# A minibinder against bacterial elongation factor P

The target was bacterial elongation factor P.

Target sequence: MLSYNELKPGTYIVMDGQPYVVLEFQFLRMQQRKPVAQTKIKNLINGKIVERTFHQNDKLEEAEITRSQVKYLYNSRGQYFFCEPENPQNRFTLTQDQLDESVKFFKPNTLVDAVSFQDKIINISLPIKIDLKIAEAPPGIKGDTAQGGSKTVILETGAQISVPLFINAGDVVKINTETGEYVERVEKAKM

Starting binder sequence: MSVEELKKRIAENLEKLVNAKSKEEARKYADEIYRLMRELFDKSNKEAYKILDKVEQGLAEAAVKNKKLKDVFDDLLMELFDLADEAGKRAAQ

Folding the sequences together gives this model.
């Protein structure tokens, strides 16, 4: 059981039978005698963010969240296909609605982290930073360009991102999977 | 047909499939891959799952690049997923 003052960011709680993670927490003491915990929490199953206020007498159950590795296989027609790495016959699917925006950075045939609640996989996550190869990059165009220093490229996963103009096809770049932003070039294309 | 011959023909048909010039041509290679994979699963689940990983990866990569044939790649991926699931359930009995 958690007390209302233990709801720091990253805490997992059960509310209405569903797992949530605390995103923001503010312990607020007003002119009243009993403080409140104002939170912003995210439902881990449907991704919805809600605000909730908790009081001293609220009993909060901590959600038991487990992590494991699964192999991402591919996506097809809005479904994302996975298997257990050691038991490839054990296959399952998740829909786009069950996954967050980082799914566009999933590389086929790679290990990813599965997040489980009550023995069910409820989400898949990537490391915060990953390295992906540039599949397509437009050529640099000289002239009256804004010199804004960015262009849109296509990653090996098919996702589009903005990168500095010096990035070329074949380069390997580090991506922040939470923001979708280019971080740095980690390997220059051969030749 | 031996396991090694099956592997070789699957790879050859995969290359032809991803480079096919029409949906009709692609469907012919896709059907052949499915038939060969079925035979491979009948001979060795272990070897079949190894080859399946390579086929699925190749189709997924091709689907990113070739929007016109994506439906054929997706159909084959679905059929192979079902085949692998069926083979896994049979082995568990």
């Amino acid at each position: 059981m958690l007390s209302y003052n233990e709801l720091k960011p990253g805490t997992y709680i059960v509310m209405d039978g569903q797992p949530y993670v605390v995103l923001e927490f503010q312990f607020l003491r007003m002119q009243q005698r009993k403080p409140v915990a104002q939170t912003k929490i995210k439902n881990l199953i449907n991704g919805k963010i809600v605000e909730r206020t908790f009081h001293q007498n609220d009993k909060l159950e901590e959600a038991e969240i487990t992590r494991s590795q699964v192999k991402y296989l591919y996506n097809s027609r809005g479904q994302y296909f996975f298997c257990e790495p050691e038991n490839p016959q054990n296959r399952f699917t998740l829909t786009q609605d069950q996954l967050d925006e980082s799914v566009k950075f999933f590389k086929p045939n790679t290990l990813v982290d599965a997040v489980s609640f009550q023995d069910k996989i409820i989400n898949i996550s990537l490391p915060i930073k990953i390295d992906l190869k540039i599949a397509e990059a437009p050529p640099g165009i000289k002239g009256d360009t804004a010199q804004g220093g960015s262009k849109t490229v296509i990653l090996e996963t098919g996702a589009q991102i903005s990168v500095p103009l010096f990035i070329n096809a074949g380069d390997v770049v580090k991506i922040n999977t939470e923001t979708g932003e280019y971080v740095e070039r980690v390997e220059k294309a051969k030749m | 047909m031996s396991v090694e011959e099956l592997k070789k023909r699957i790879a050859e048909n995969l290359e032809k499939l991803v480079n096919a010039k029409s949906k009709e041509e692609a469907r012919k290679y896709a059907d052949e891959i499915y038939r060969l994979m079925r035979e491979l699963f009948d001979k060795s689940n272990k070897e079949a799952y190894k080859i399946l990983d390579k086929v699925e990866q190749g189709l997924a990569e091709a689907a990113v690049k070739n929007k016109k044939l994506k439906d054929v790649f997706d159909d084959l991926l679905m059929e192979l997923f079902d085949l692998a699931d069926e083979a896994g359930k049979r082995a568990a009995q």

All structures and binding outcomes described here were predicted by computation, and none was measured in an experiment.

## Positions near the target's loops

Trial 1 made the swap Q57L in helix 3 of the binder, and predicted binding improved. Gln57 had rested against target Asn109 and hydrogen-bonded to it. Leucine gave up that bond but stayed against Asn109 and also reached target Pro108, whose nonpolar ring probably suited a hydrocarbon side chain. This variant became the template, the best design so far and the basis for subsequent swaps.

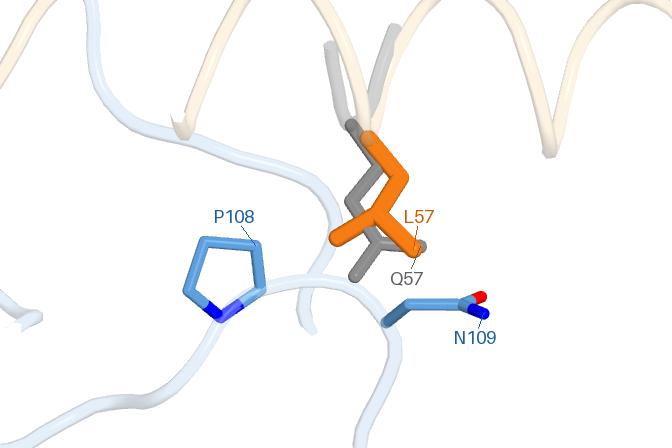
Q57L beside target Pro108 and Asn109, with the old side chain in gray, the new one in orange and target residues in blue. Only one of the repeated predictions is pictured each time, with dashes for its possible hydrogen bonds; some don't hold up in repeat predictions, and the text doesn't count them.

Trial 2 introduced D75L in helix 4, giving a much poorer predicted binder. Asp75 had formed a salt bridge with target Arg77. With leucine there, the binder adopted a different pose, in which the new side chain lay against target Phe25. The charge pair may have helped to set the original orientation, and Asp75 stayed.

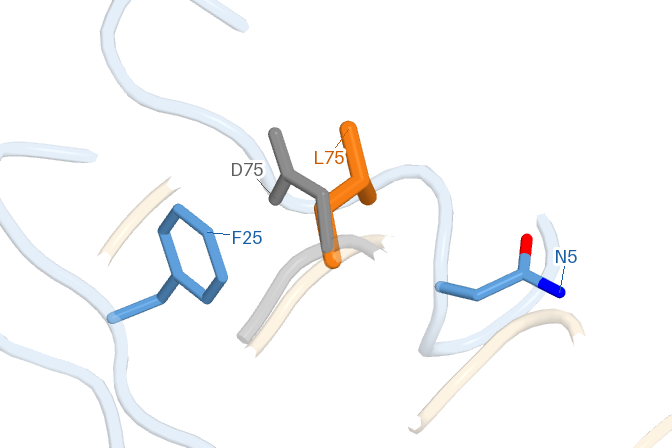
D75L with target Asn5 and Phe25, the old binder superimposed on the new pose.

In trial 3, the helix 3 swap L57A sharply reduced predicted binding. Leucine had covered target Pro108 and Asn109, whereas the alanine variant could not be placed reliably on the target. A methyl group was presumably too short to span that gap, so the template kept its leucine.

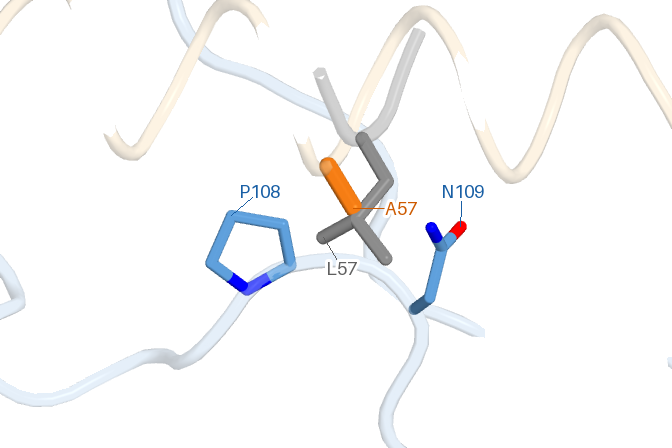
L57A with target Pro108 and Asn109.

Trial 4 tested D53Y, a turn earlier in helix 3, and predicted binding was essentially unchanged. The aspartate's salt bridge to target Lys71 gave way to tyrosine packing against target Lys71, Leu73, Cys83 and Pro88, while binder Asp74 lost its packing against target Ser76. The added surface may have roughly repaid those losses. The swap was not carried forward.

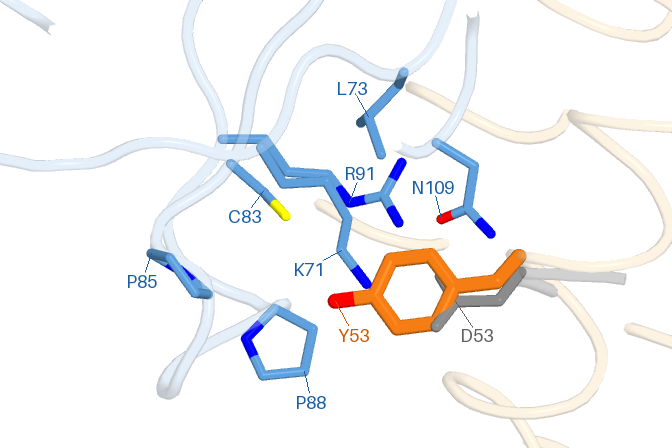
D53Y among target residues including Lys71, Leu73, Cys83 and Pro88.

Trial 5 combined Y49N in helix 3 with D74L in helix 4, and the variant was expected to be a far weaker binder. In the template, Tyr49 lay against target Pro88 and Gln89, while Asp74 hydrogen-bonded to target Ser76 and touched target Arg77. No dependable arrangement emerged for the variant. Losing either the aromatic ring or the acid could have been responsible, and both swaps were dropped.

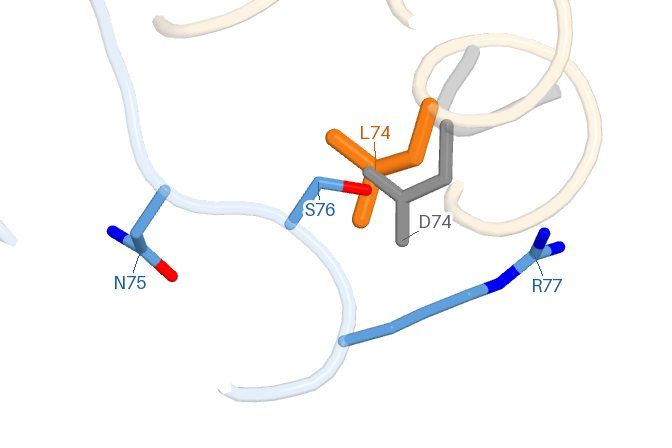
D74L with target Asn75, Ser76 and Arg77, the variant superimposed on the earlier design's pose.

## Along binder helices 3 and 4

In trial 6, F81Q in helix 4 was predicted to be harmless. Binder Phe81 had contacted the target's own Phe81 along with Arg91, Phe92 and Thr93. Glutamine still met the target's Phe81 and hydrogen-bonded to its Arg91. Binder Asp53 gained a salt bridge to that arginine, while binder Leu77 lost a backbone hydrogen bond with target Tyr74. Polar contacts apparently compensated for the ring, but with no net gain the template stood.

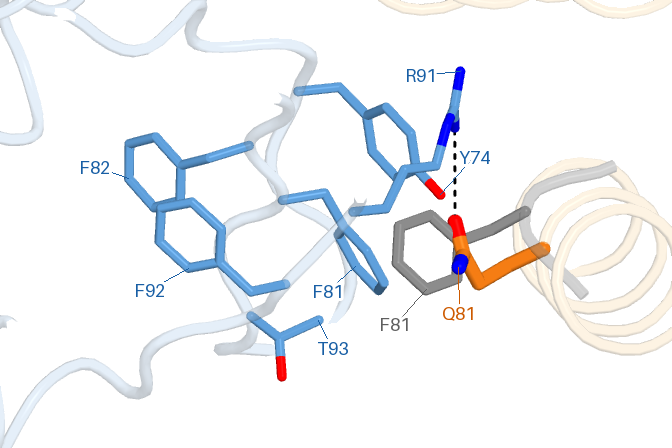
F81Q with target Tyr74, Phe81, Arg91 and Thr93 among the residues drawn.

Trial 7 placed L57R in helix 3 and reduced predicted binding. Arginine remained against target Asn109 but lost Pro108. Like the original glutamine, it had length and a polar tip, which suggested that leucine's advantage lay in bringing nonpolar bulk to the proline. Leu57 was retained.

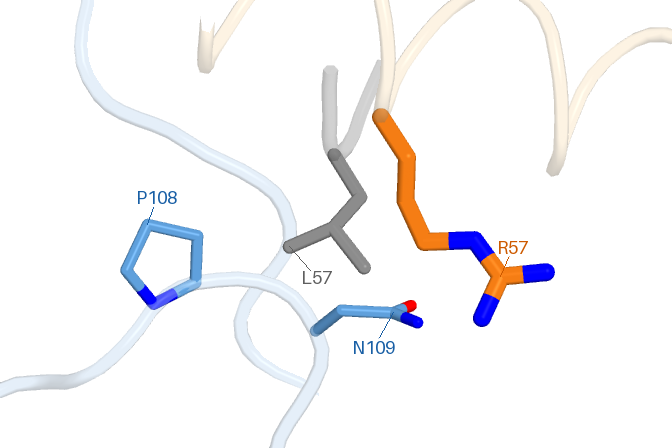
L57R next to target Pro108 and Asn109.

Trial 8, L77Q in helix 4, left predicted binding about where it was. Both leucine and glutamine leaned on target Tyr74 and made a backbone hydrogen bond with it. A main-chain bond needs no particular side chain, and leucine's hydrophobicity seemed to add little here. The template was not altered.

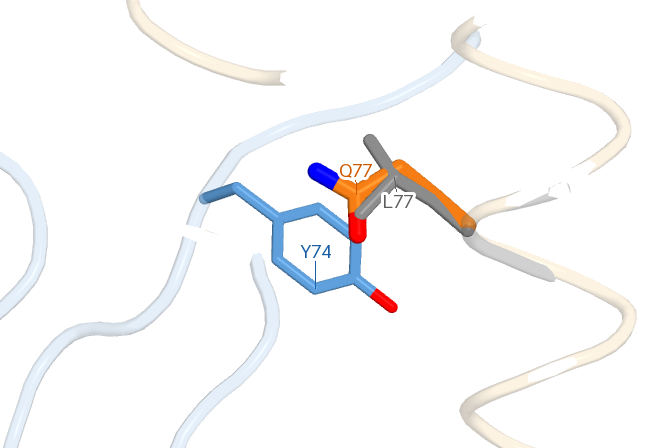
L77Q beside target Tyr74.

Trial 9 paired D71Y with F81Y, both in helix 4, and the combination was predicted to be very harmful. Asp71 had held target Arg77 through a salt bridge and a backbone hydrogen bond, and binder Phe81 had sat against target Phe81, Arg91, Phe92 and Thr93. The variant's position on the target was uncertain. Removing an acid beside the arginine was a plausible cause, but so was crowding by the new hydroxyl at position 81. Neither swap was kept.

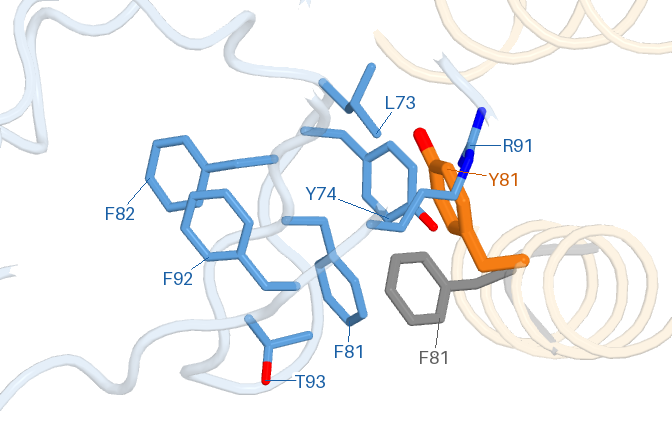
F81Y near target Phe81, Arg91, Phe92 and Thr93, the variant overlaid on the earlier design's pose.

## Around target Tyr74

Trial 10 made the adjacent helix 4 swaps L77F and M78I, producing a better predicted binder. Where Leu77 had met only target Tyr74, Phe77 reached target Leu73, Tyr74 and Phe81, though without the backbone hydrogen bond. Met78 had rested on target Phe81, which Ile78 merely grazed.

The surroundings adjusted too. Binder Ala60 came against target Tyr74 as binder Glu56 left it. Binder Lys70 gained a hydrogen bond to the backbone of target Asn75, binder Asp74 gained a backbone hydrogen bond with target Tyr74, and binder Asp71 lost its own with target Arg77. An aromatic ring plausibly filled this largely nonpolar patch better, although the trial could not divide the credit. Both swaps entered the new template.

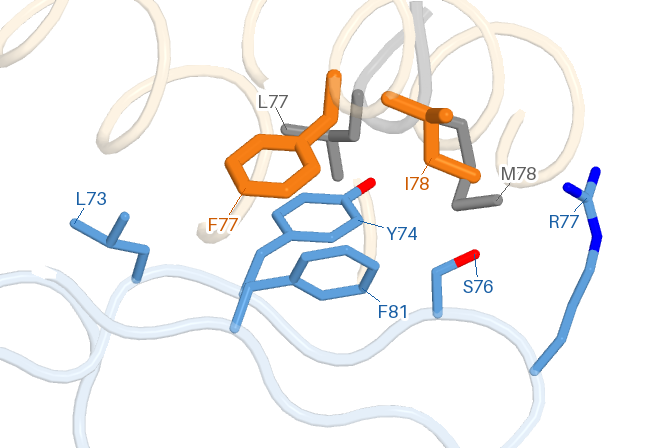
L77F and M78I with target Leu73, Tyr74, Ser76, Arg77 and Phe81.

In trial 11, A63L in helix 3 and F73V in helix 4 were together expected to hurt. Position 63 touched target Tyr74 before and after, and Val73 met that ring more fully than binder Phe73 had. However, the binder lost the contacts of Leu57 with target Pro108, Ala60 with target Tyr74, and Lys70 with target Asn75. Redistributing bulk may have shifted how the helices sat, and the pair was discarded.

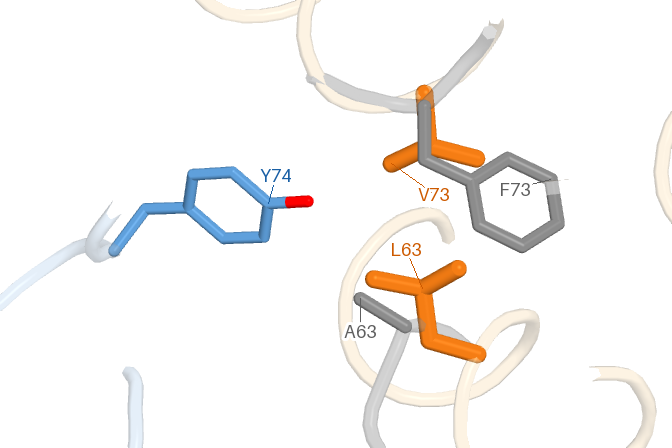
A63L and F73V around target Tyr74.

Trial 12 tested K70Q in helix 4, with predicted binding effectively unchanged. Lysine's hydrogen bond to the backbone of target Asn75 disappeared, and glutamine found no lasting partner on the target. That bond therefore seemed to contribute little by itself. Lys70 stayed in the template.

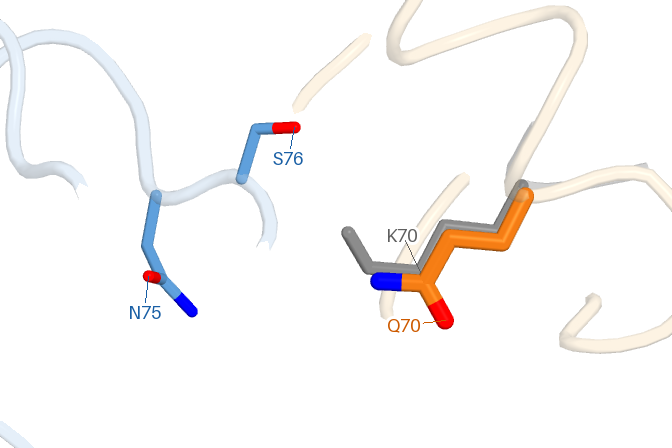
K70Q near target Asn75 and Ser76.

Trial 13 reversed a charge in helix 4 with D74K, and predicted binding was greatly reduced. Asp74 had hydrogen-bonded to target Tyr74 and Ser76 and formed a salt bridge with target Arg77. Lysine still lay against Tyr74 and Ser76 but made none of those bonds. Binder Asp71 also lost its bridge to the arginine, and binder Leu57 and Lys70 parted from target Pro108 and Asn75, respectively. New contacts, including a salt bridge from binder Lys67 to target Glu136, did not compensate. The site probably needed an acidic hydrogen-bond acceptor, and Asp74 was retained.

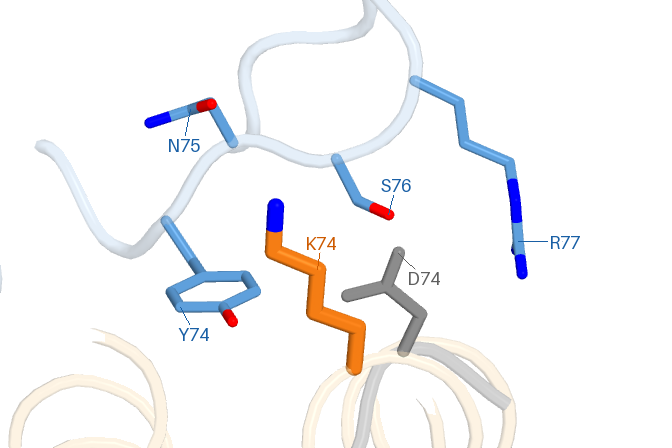
D74K with target Tyr74, Asn75, Ser76 and Arg77.

## Across the target's strands

In trial 14, the helix 3 swap D53S was predicted to be harmless. Serine lost the salt bridge to target Lys71 and only brushed that residue and target Asn109. Taken with the tyrosine in trial 4, this suggested that the bridge was dispensable, as charge pairs exposed to water often are. The template remained as it was.

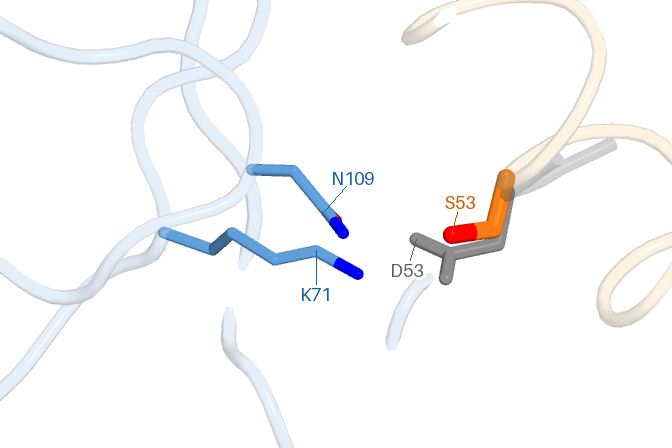
D53S beside target Lys71 and Asn109.

Trial 15 introduced F77R in helix 4, yielding a far poorer predicted binder. The phenyl ring had nestled against target Leu73, Tyr74 and Phe81, while the arginine variant had no convincing docked position. Burying a charge among those side chains would likely be costly, and the swap was set aside.

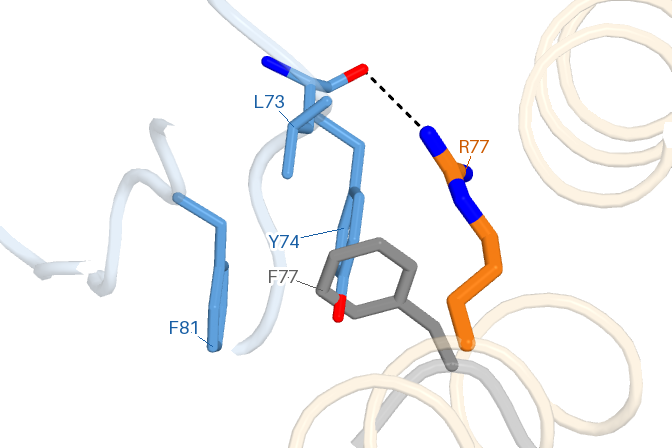
F77R with target Leu73, Tyr74 and Phe81.

Trial 16 tried F77I at the same position, and it was expected to hurt badly. Isoleucine touched target Tyr74 but missed Leu73 and Phe81. Binder Asp74 lost its packing and backbone hydrogen bond with target Tyr74, and binder Leu57 came away from target Asn109. Hydrophobicity alone thus seemed insufficient without the ring's reach and flat shape. Because Ile78 was present on both sides of this comparison, it supported a specific role for Phe77, which stayed.

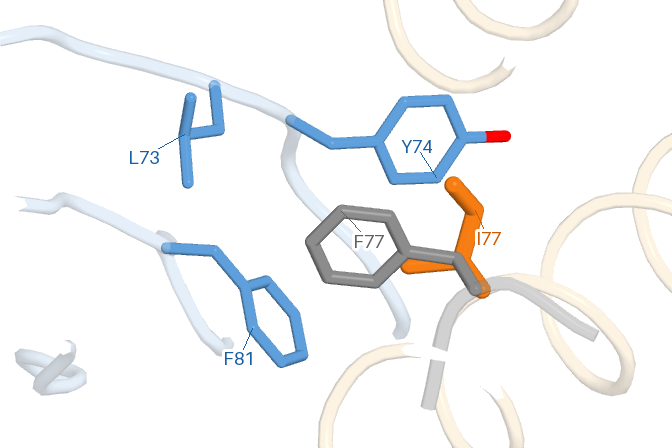
F77I alongside target Leu73, Tyr74 and Phe81.

Trial 17 joined V64A in helix 3 to F77K in helix 4, and a much weaker binder was expected. Alanine lost the valine's contact with target Thr157. Lysine lay along target Tyr74 with a backbone hydrogen bond, but left target Leu73 and Phe81. The contacts that binder Ala60, Lys70 and Asp74 had gained in trial 10 vanished, and binder Glu56 returned to target Tyr74. Given trials 15 and 16, losing the ring probably explained much of this, although V64A may have contributed. Neither was adopted.

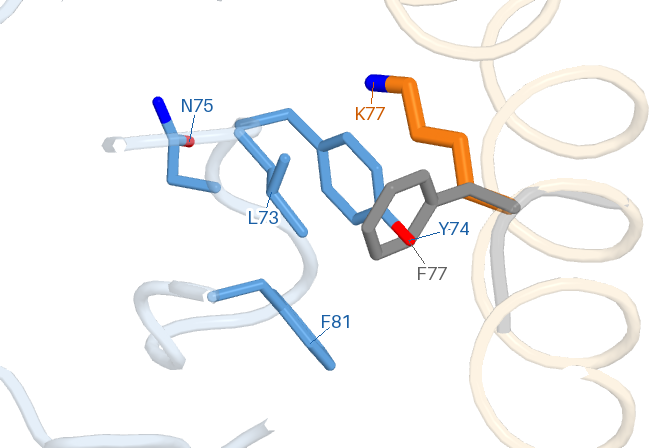
F77K with target Leu73, Tyr74, Asn75 and Phe81.

Trial 18 combined D53Y and E56D in helix 3, and predicted binding was reduced. Tyr53 traded the salt bridge with target Lys71 for packing against target Lys71, Cys83 and Pro88. Asp56 preserved the glutamate's bridge to target Arg91, but binder Leu57 lost touch with target Asn109. Since D53Y alone had been harmless on the earlier template, the shorter acid or the combination was the likelier cause. The template was kept.

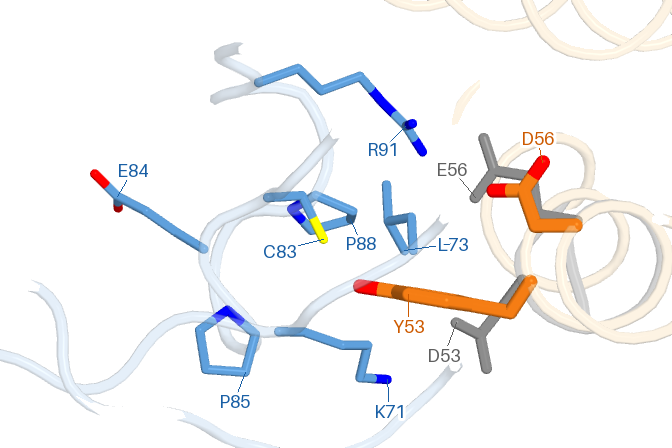
D53Y and E56D with target residues including Lys71, Cys83, Pro88 and Arg91.

## The interface as a whole

The best design was the template from trial 10, carrying Q57L, L77F and M78I. It was a far better predicted binder than the start, and its interface was modelled with confidence.

Final binder sequence: MSVEELKKRIAENLEKLVNAKSKEEARKYADEIYRLMRELFDKSNKEAYKILDKVELGLAEAAVKNKKLKDVFDDLFIELFDLADEAGKRAAQ

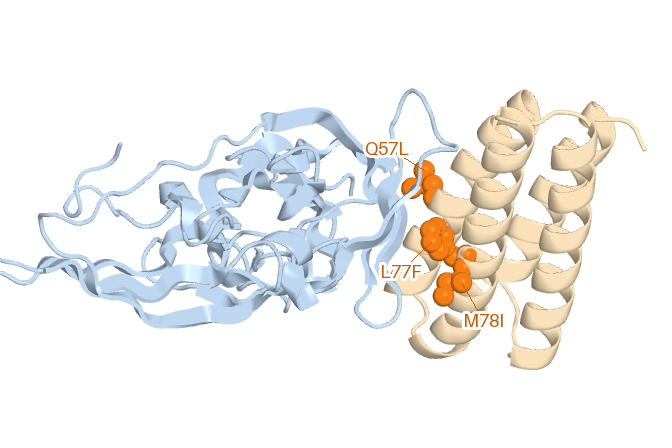
The whole final complex, with the target in pale blue, the binder in pale orange and side chains that differ from the start as orange spheres.

The predictions favored nonpolar anchors of the right shape. Binder position 77 did best with phenylalanine spanning target Leu73, Tyr74 and Phe81, and position 57 with leucine over target Pro108 and Asn109. They also favored an acidic cluster of binder Asp71, Asp74 and Asp75 around target Arg77. Single swaps supported Asp74 and Asp75, whereas Asp71 was changed only in a pair. Paired swaps likewise gave only tentative support for keeping binder Tyr49, Glu56, Ala63, Val64 and Phe73, and the effect of Ile78 was never isolated.

Other binder positions were more forgiving. Position 53 accepted serine or tyrosine as single swaps, and positions 70 and 81 each accepted glutamine, so a visible contact was not always a necessary one. For predicted binding to this target, the main things to avoid were a charged or aliphatic replacement for binder Phe77, a tiny or charged side chain at position 57, and hydrophobic or basic residues in place of the acids facing target Arg77.